The starting design is a 73-residue minibinder set against an ABM domain-containing protein from Rhizobiaceae.

Target sequence: MTTNTILEIAVCTVTDKPAAEEARRAAMAAVKTYPGFVSWRPLTSMDQRDMIADLVEWADKQSAEAAAAKVQADPAFAPYMAAITGVTLMQHFETQDTIRDNG

Starting design: MESFYREYKKKGLPPYYAWFGIKLKFFIRANGNDKEKLKAALRRFREQNPSIIDAVRDVFLEESGLTVEEVLQ

All structures and binding effects described here are computed predictions, not experimental measurements.

The binder's first helix lies across helices and strands of the target. Its Tyr16 rests on target Met90, Trp19 on target Met81, Ile84 and Val87, and Ile22 and Phe26 around target Gln72 and Met81. Binder Lys23 hydrogen-bonds to the target backbone at Met81, Ala82 and Ile84, while the binder's N-terminal loop reaches target Ala68, Gln72 and His92. This design is our first incumbent, the best so far, on which mutations are made.

What happens if we change Phe4 to Tyr, Lys23 to Trp and Arg44 to Tyr? The variant is predicted to bind far worse, and has no reliable placement on the target. Tryptophan lacks the amino group that bonded to the target backbone, a plausible cause, though the mutations cannot be separated.

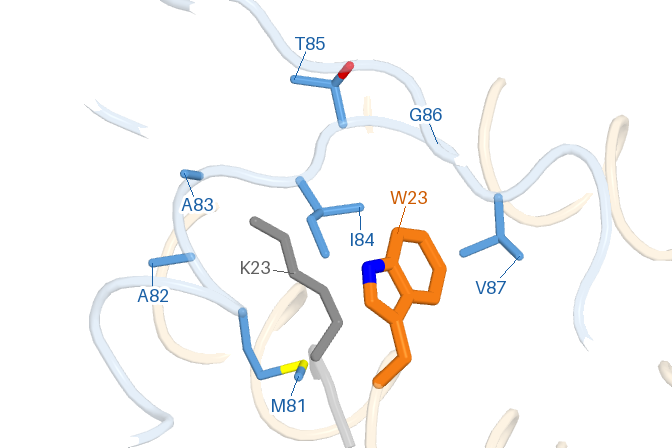
Lys23 to Trp, with the old side chain gray, the new one orange and target residues Met81 through Val87 blue. The close-ups each come from a single predicted structure, whose polar contacts are dashed; the text follows the consensus of the predictions, so the two can differ.

How about Tyr5 to Leu with Phe20 to Tyr? The pair is predicted to impair binding greatly, leaving the pose uncertain. Leucine cannot reproduce Tyr5's hydrogen bonds to target His92, while Phe20 had no steady contact to lose, but either mutation could be responsible.

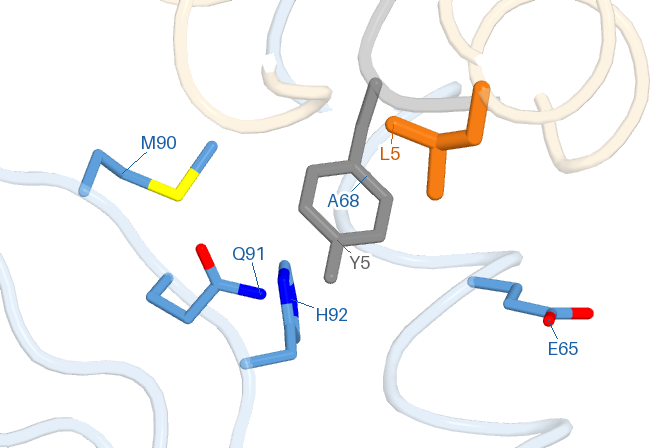
Tyr5 to Leu, laid onto the incumbent's pose near target Glu65 and His92.

What do Ala18 to Lys, Phe20 to Asn and Phe26 to Val do together? They make a much poorer predicted binder that finds no clear position. Valine probably cannot span Phe26's patch of target Gln72, Asp74, Ala78 and Met81, and the lysine brings charge near the target's nonpolar Met90.

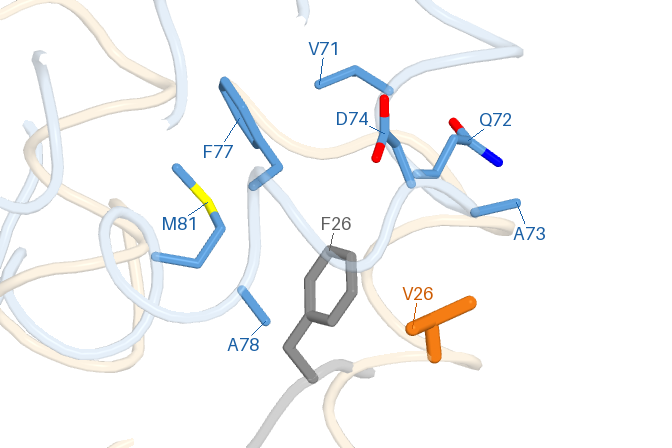
Phe26 to Val, laid onto the incumbent's pose beside target Gln72, Asp74, Ala78 and Met81.

And Tyr16 to Gln on its own? It is predicted to bind far worse, with no dependable complex. The tyrosine lay against target Met90, and a flexible, polar amide is probably a poor replacement for a broad ring on that greasy surface.

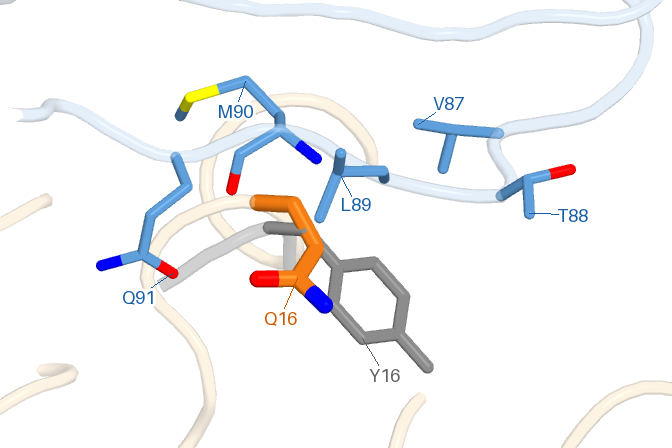
Tyr16 to Gln, overlaid on the incumbent's pose near target Val87 and Met90.

What if we combine Ser3 to Leu with Tyr16 to Ala? This too is a far poorer predicted binder, its placement unresolved. Alanine removes the ring from target Met90, consistent with the glutamine result, although leucine may also crowd target Ala68 and Ala69, where the small serine sat.

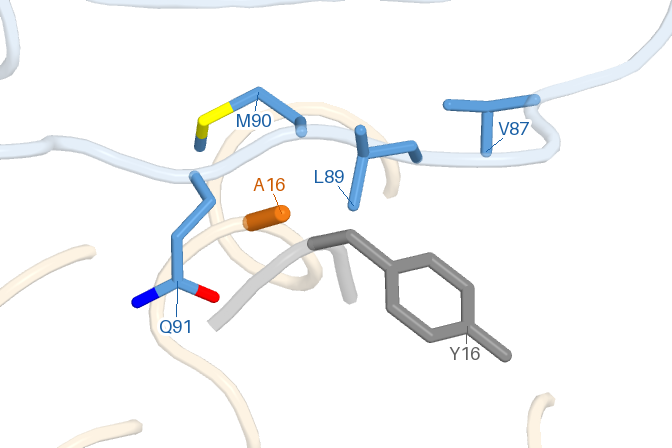
Tyr16 to Ala, overlaid on the incumbent's pose near target Val87 and Met90.

Where do Pro15 to Asn, Phe20 to Tyr and Arg44 to Glu take us? The variant is predicted to bind better and becomes the incumbent. Just before the first helix, where proline only grazed the target, Asn15 lies against target Met90 and Gln91 and hydrogen-bonds to the latter. Tyr20 settles on target Gly86 and Val87 and bonds to the Val87 backbone, suggesting that its added hydroxyl suits this strand. Glu44, in the second helix, makes no steady contact. Elsewhere, binder Gln48 gains a bond to the backbone of target Thr85, and binder Tyr5 loses one to target His92. The credit belongs to the mutations as a set.

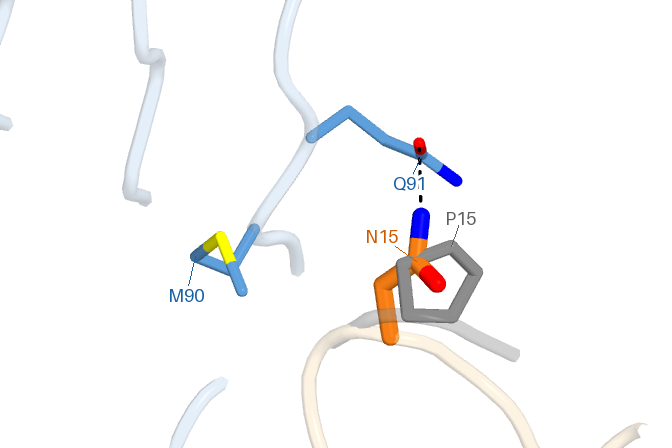
Pro15 to Asn beside target Met90 and Gln91.

What should we expect from Ser3 to Met, Phe4 to Gln and Gln48 to Tyr? Together they are predicted to impair binding severely, and no trustworthy pose emerges. The loop's contacts with target Ala68, Ala69 and Gln72 and the second helix's bond to target Thr85 are all at stake, so the cause stays open.

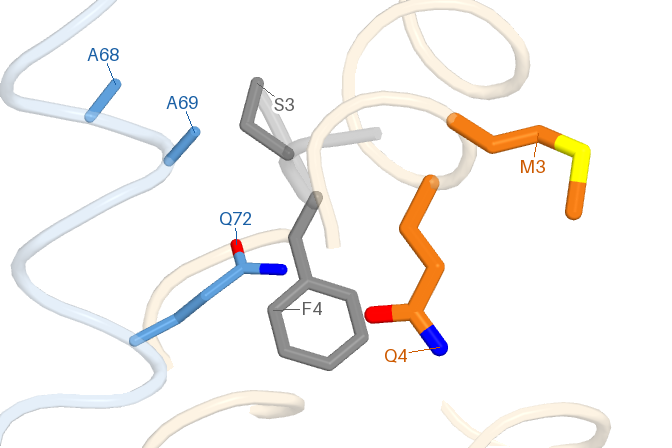
Ser3 to Met and Phe4 to Gln, laid onto the incumbent's pose by target Ala68, Ala69 and Gln72.

How do Ser3 to Phe, Trp19 to Arg and Lys23 to Met fare? The variant is predicted to bind much worse and cannot be placed with confidence. Trp19 filled a hydrophobic site including target Met81, Ile84, Val87 and Met90, which probably suits charged arginine poorly. Methionine, meanwhile, cannot donate the hydrogen bonds of lysine's side chain.

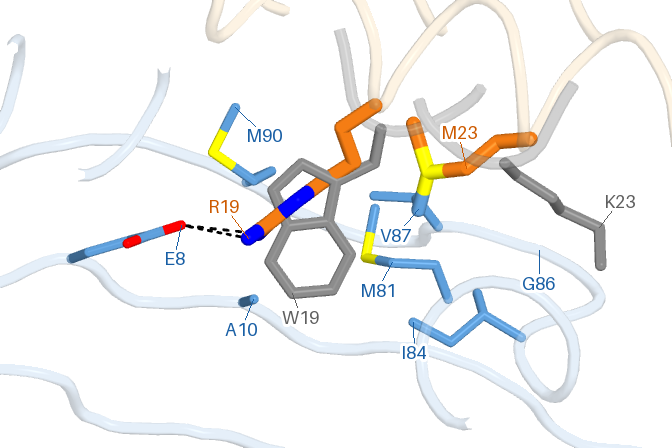
Trp19 to Arg and Lys23 to Met among target Met81, Ile84, Val87 and Met90.

What about Met1 to Ile, Tyr16 to Gln and Tyr20 to Phe? We get a far poorer predicted binder without a settled pose. Met1 hardly met the target, but Tyr16 to Gln was already damaging alone, and phenylalanine lacks the hydroxyl that reached the backbone of target Val87.

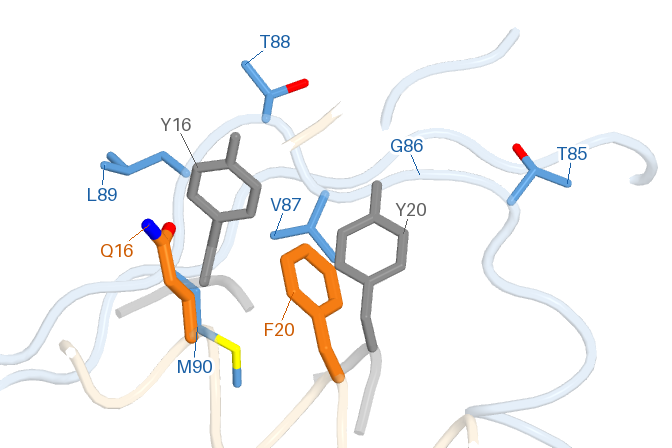
Tyr16 to Gln and Tyr20 to Phe along target Thr85 through Met90.

What comes of Asn15 to His, Ile22 to Ala and Lys23 to Ile? They are predicted to impair binding greatly. The binder shifts, and residue 15 leaves target Met90 and Gln91 for target Lys61, Glu65 and His92, hydrogen-bonding to the last. The shortened residue 22 loses target Met81, while Ile23 touches target Met81 and Ile84 without lysine's bonds to their backbone. The new contacts apparently do not repay these losses.

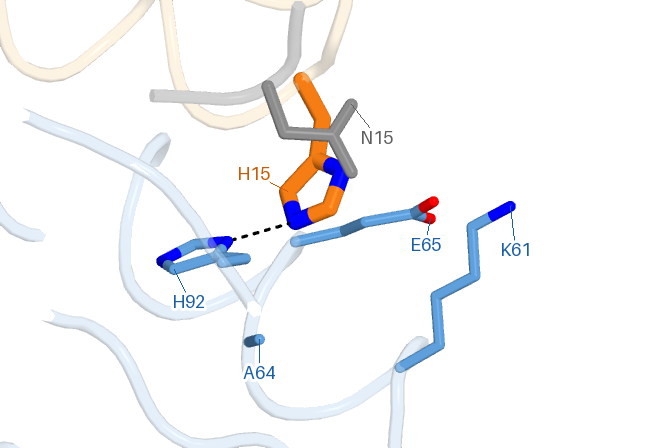
Asn15 to His near target Lys61, Glu65 and His92, with the old binder laid onto the new pose.

How does Lys23 to Pro do alone? It is predicted to bind far worse, with no convincing arrangement on the target. Proline cannot reach out to bond with the target backbone, and it may also distort the binder's first helix.

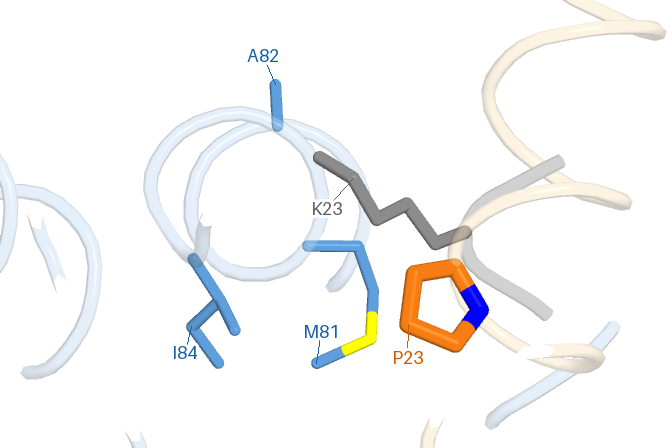
Lys23 to Pro, laid onto the incumbent's pose by target Met81, Ala82 and Ile84.

And Phe4 to Asn? This mutation is predicted to improve binding and is carried forward. Phe4 lay against target Gln72 and bonded to it through its own backbone, yet Asn4 holds no steady contact. The pose shifts: binder Ser3 leaves target Ala68 and Ala69, while binder Tyr5 and Tyr8 gain hydrogen bonds to target Gln72. The benefit may therefore come from letting the loop rearrange.

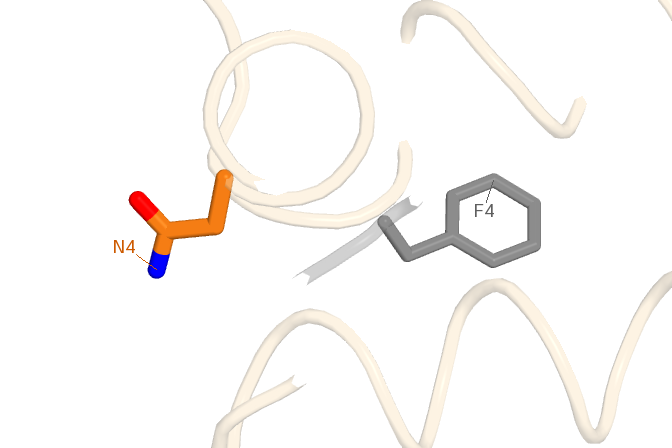
Phe4 to Asn, with the old binder laid onto the new pose and no target residue near enough to draw.

What follows from Tyr5 to Asn with Arg29 to Gln? The result is a better predicted binder, our new incumbent. Tyr5 in the loop and Arg29 in the first helix both hydrogen-bonded to target Gln72, and neither replacement keeps a steady contact. Binder Tyr8 also leaves target Ala68. The contacts do not explain this gain.

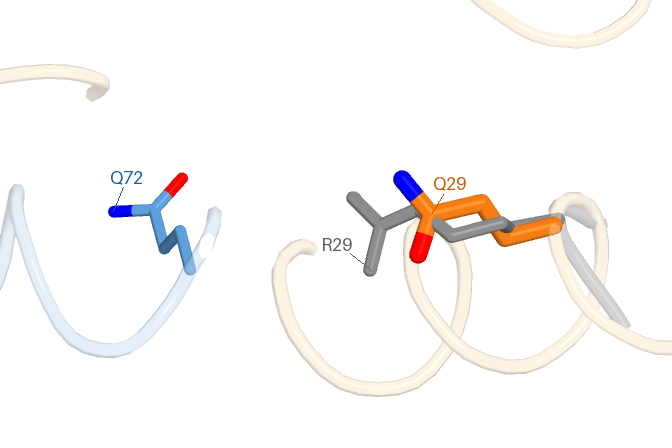
Arg29 to Gln near target Gln72.

What does Pro14 to Asp do? It is predicted to impair binding sharply. This loop proline nestled against target Ala68, Met90 and His92, its backbone bonding to His92, whereas aspartate makes no lasting contact. Neighboring binder Leu13 also loses target Ala64, Glu65 and His92. A rigid, nonpolar ring seems both to fit here and to hold the loop in place.

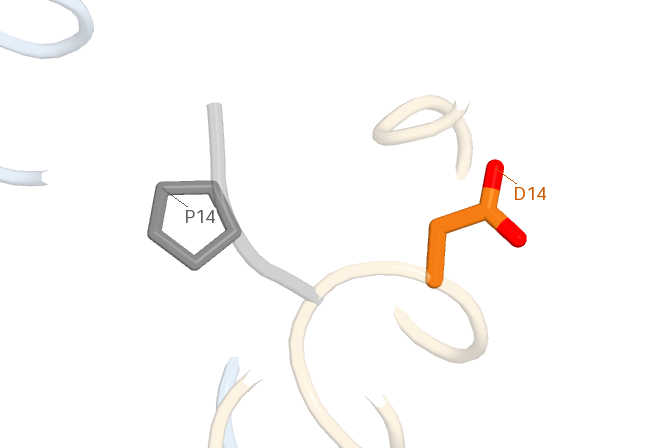
Pro14 to Asp, with the old binder laid onto the new pose and no target residue within drawing range.

How about Phe45 to His, in the second helix? The variant is predicted to bind far worse, and its position becomes uncertain. Phe45 only brushed target Thr85, so the contacts offer little explanation. Perhaps its hydrophobic ring supports the binder's own fold.

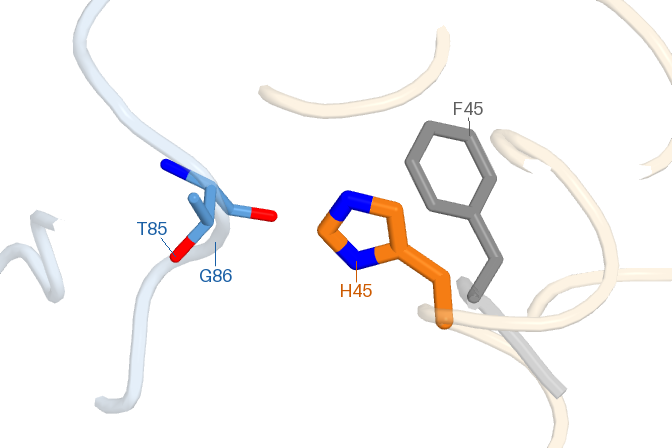
Phe45 to His, overlaid on the incumbent's pose near target Thr85 and Gly86.

What if we make Trp19 to Phe, Phe26 to Tyr and Glu44 to Gln? That gives a much poorer predicted binder with no reliable pose. A smaller ring may underfill Trp19's site between target Met81 and Met90, and an added hydroxyl may fit badly by target Phe77 and Ala78. Glu44 scarcely reached target Thr85, but no single mutation can be blamed.

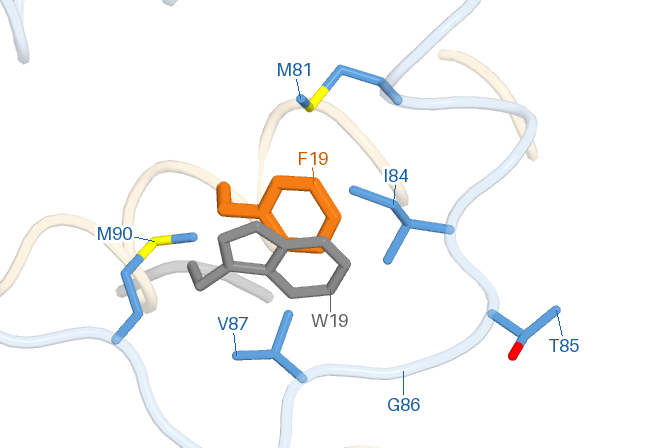
Trp19 to Phe among target Met81, Ile84, Val87 and Met90.

Where does Lys23 to Asn leave us? It is predicted to bind much worse, without a well-defined complex. Asparagine can donate hydrogen bonds, but it is short and neutral. Taken with the other replacements here, this suggests that the backbone of target Met81 and Ile84 calls for lysine's reach and charged tip.

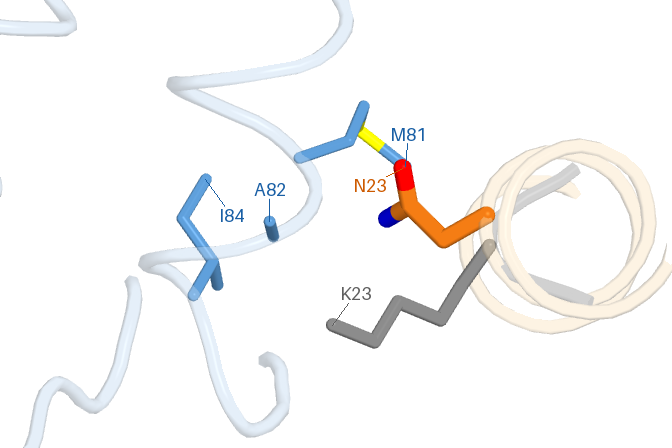
Lys23 to Asn, laid onto the incumbent's pose by target Met81, Ala82 and Ile84.

What is the effect of Tyr16 to Lys? It is predicted to impair binding greatly. Lysine still touches target Val87, but the backbone-to-backbone hydrogen bond with target Met90 disappears. The ring may help position the binder's main chain against this strand, which would also fit the glutamine and alanine results.

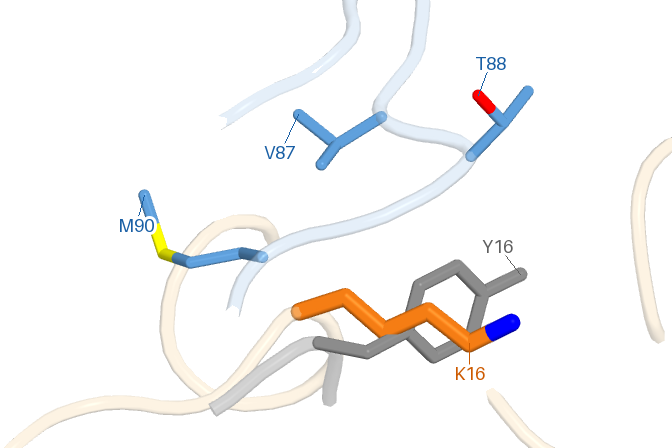
Tyr16 to Lys beside target Val87, Thr88 and Met90.

How do Tyr8 to Phe, Ile22 to Leu and Phe26 to Leu turn out? The variant is a far poorer predicted binder, with no assured placement. Tyr8 had no steady contact in the incumbent, but Ile22 met target Gln72, and Phe26 covered target Gln72, Phe77, Ala78 and Met81. Leucine keeps both positions hydrophobic, so shape may matter, though the effects are not isolated.

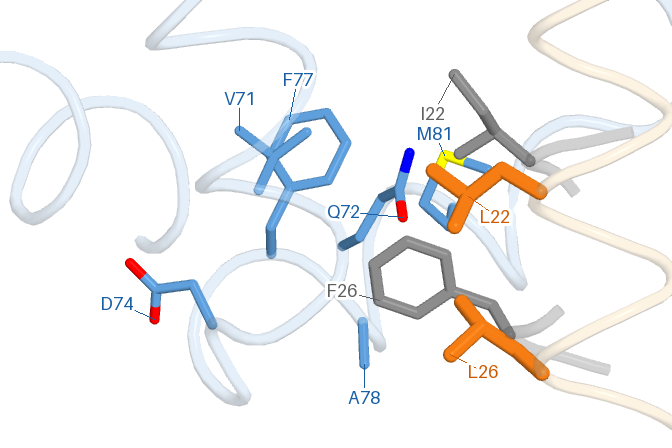
Phe26 to Leu and Ile22 to Leu near target Gln72, Phe77, Ala78 and Met81.

The best design overall carries Phe4 to Asn, Tyr5 to Asn, Pro15 to Asn, Phe20 to Tyr, Arg29 to Gln and Arg44 to Glu. It is predicted to bind far better than the start, with a confidently modelled interface.

Final design: MESNNREYKKKGLPNYYAWYGIKLKFFIQANGNDKEKLKAALREFREQNPSIIDAVRDVFLEESGLTVEEVLQ

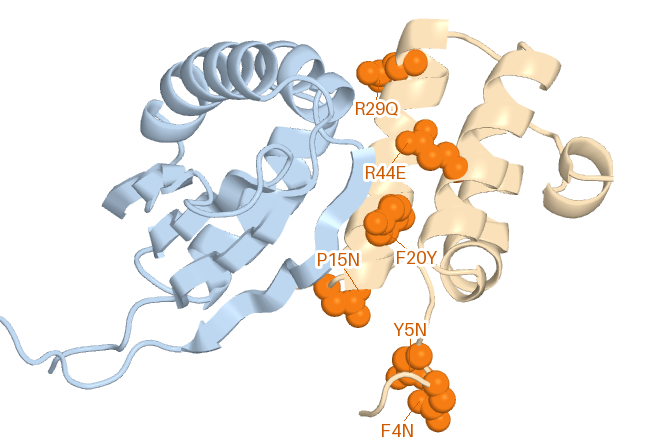
The whole final complex, with the target pale blue, the binder pale orange and side chains that differ from the start as orange spheres.

So what does this target want? The predictions favor a helix that lays aromatic rings on its nonpolar surface: Tyr16 on target Val87, Trp19 among target Met81, Ile84, Val87 and Met90, and Phe26 by target Phe77 and Ala78, with Ile22 alongside on target Gln72. They also favor hydrogen bonds to the target's backbone, from binder Tyr20 to Val87, from binder Lys23 to Met81 and Ile84, from binder Gln48 to Thr85, and from the main chain of binder Tyr16 to Met90. Just before the helix, the binder's nonpolar Leu13 and Pro14 cover the area around target His92.

Single mutations make the clearest case for keeping Pro14, Tyr16, Lys23 and Phe45, while support for Trp19, Tyr20, Ile22, Phe26 and Gln48 comes from combined changes. Binder positions 4, 5 and 29 do well with neutral polar side chains that need not touch the target. The predictions argue against shrinking or charging the central aromatics, replacing the long Lys23, putting an acid in place of Pro14, or assuming that a residue with little target contact, such as Phe45, is free to change.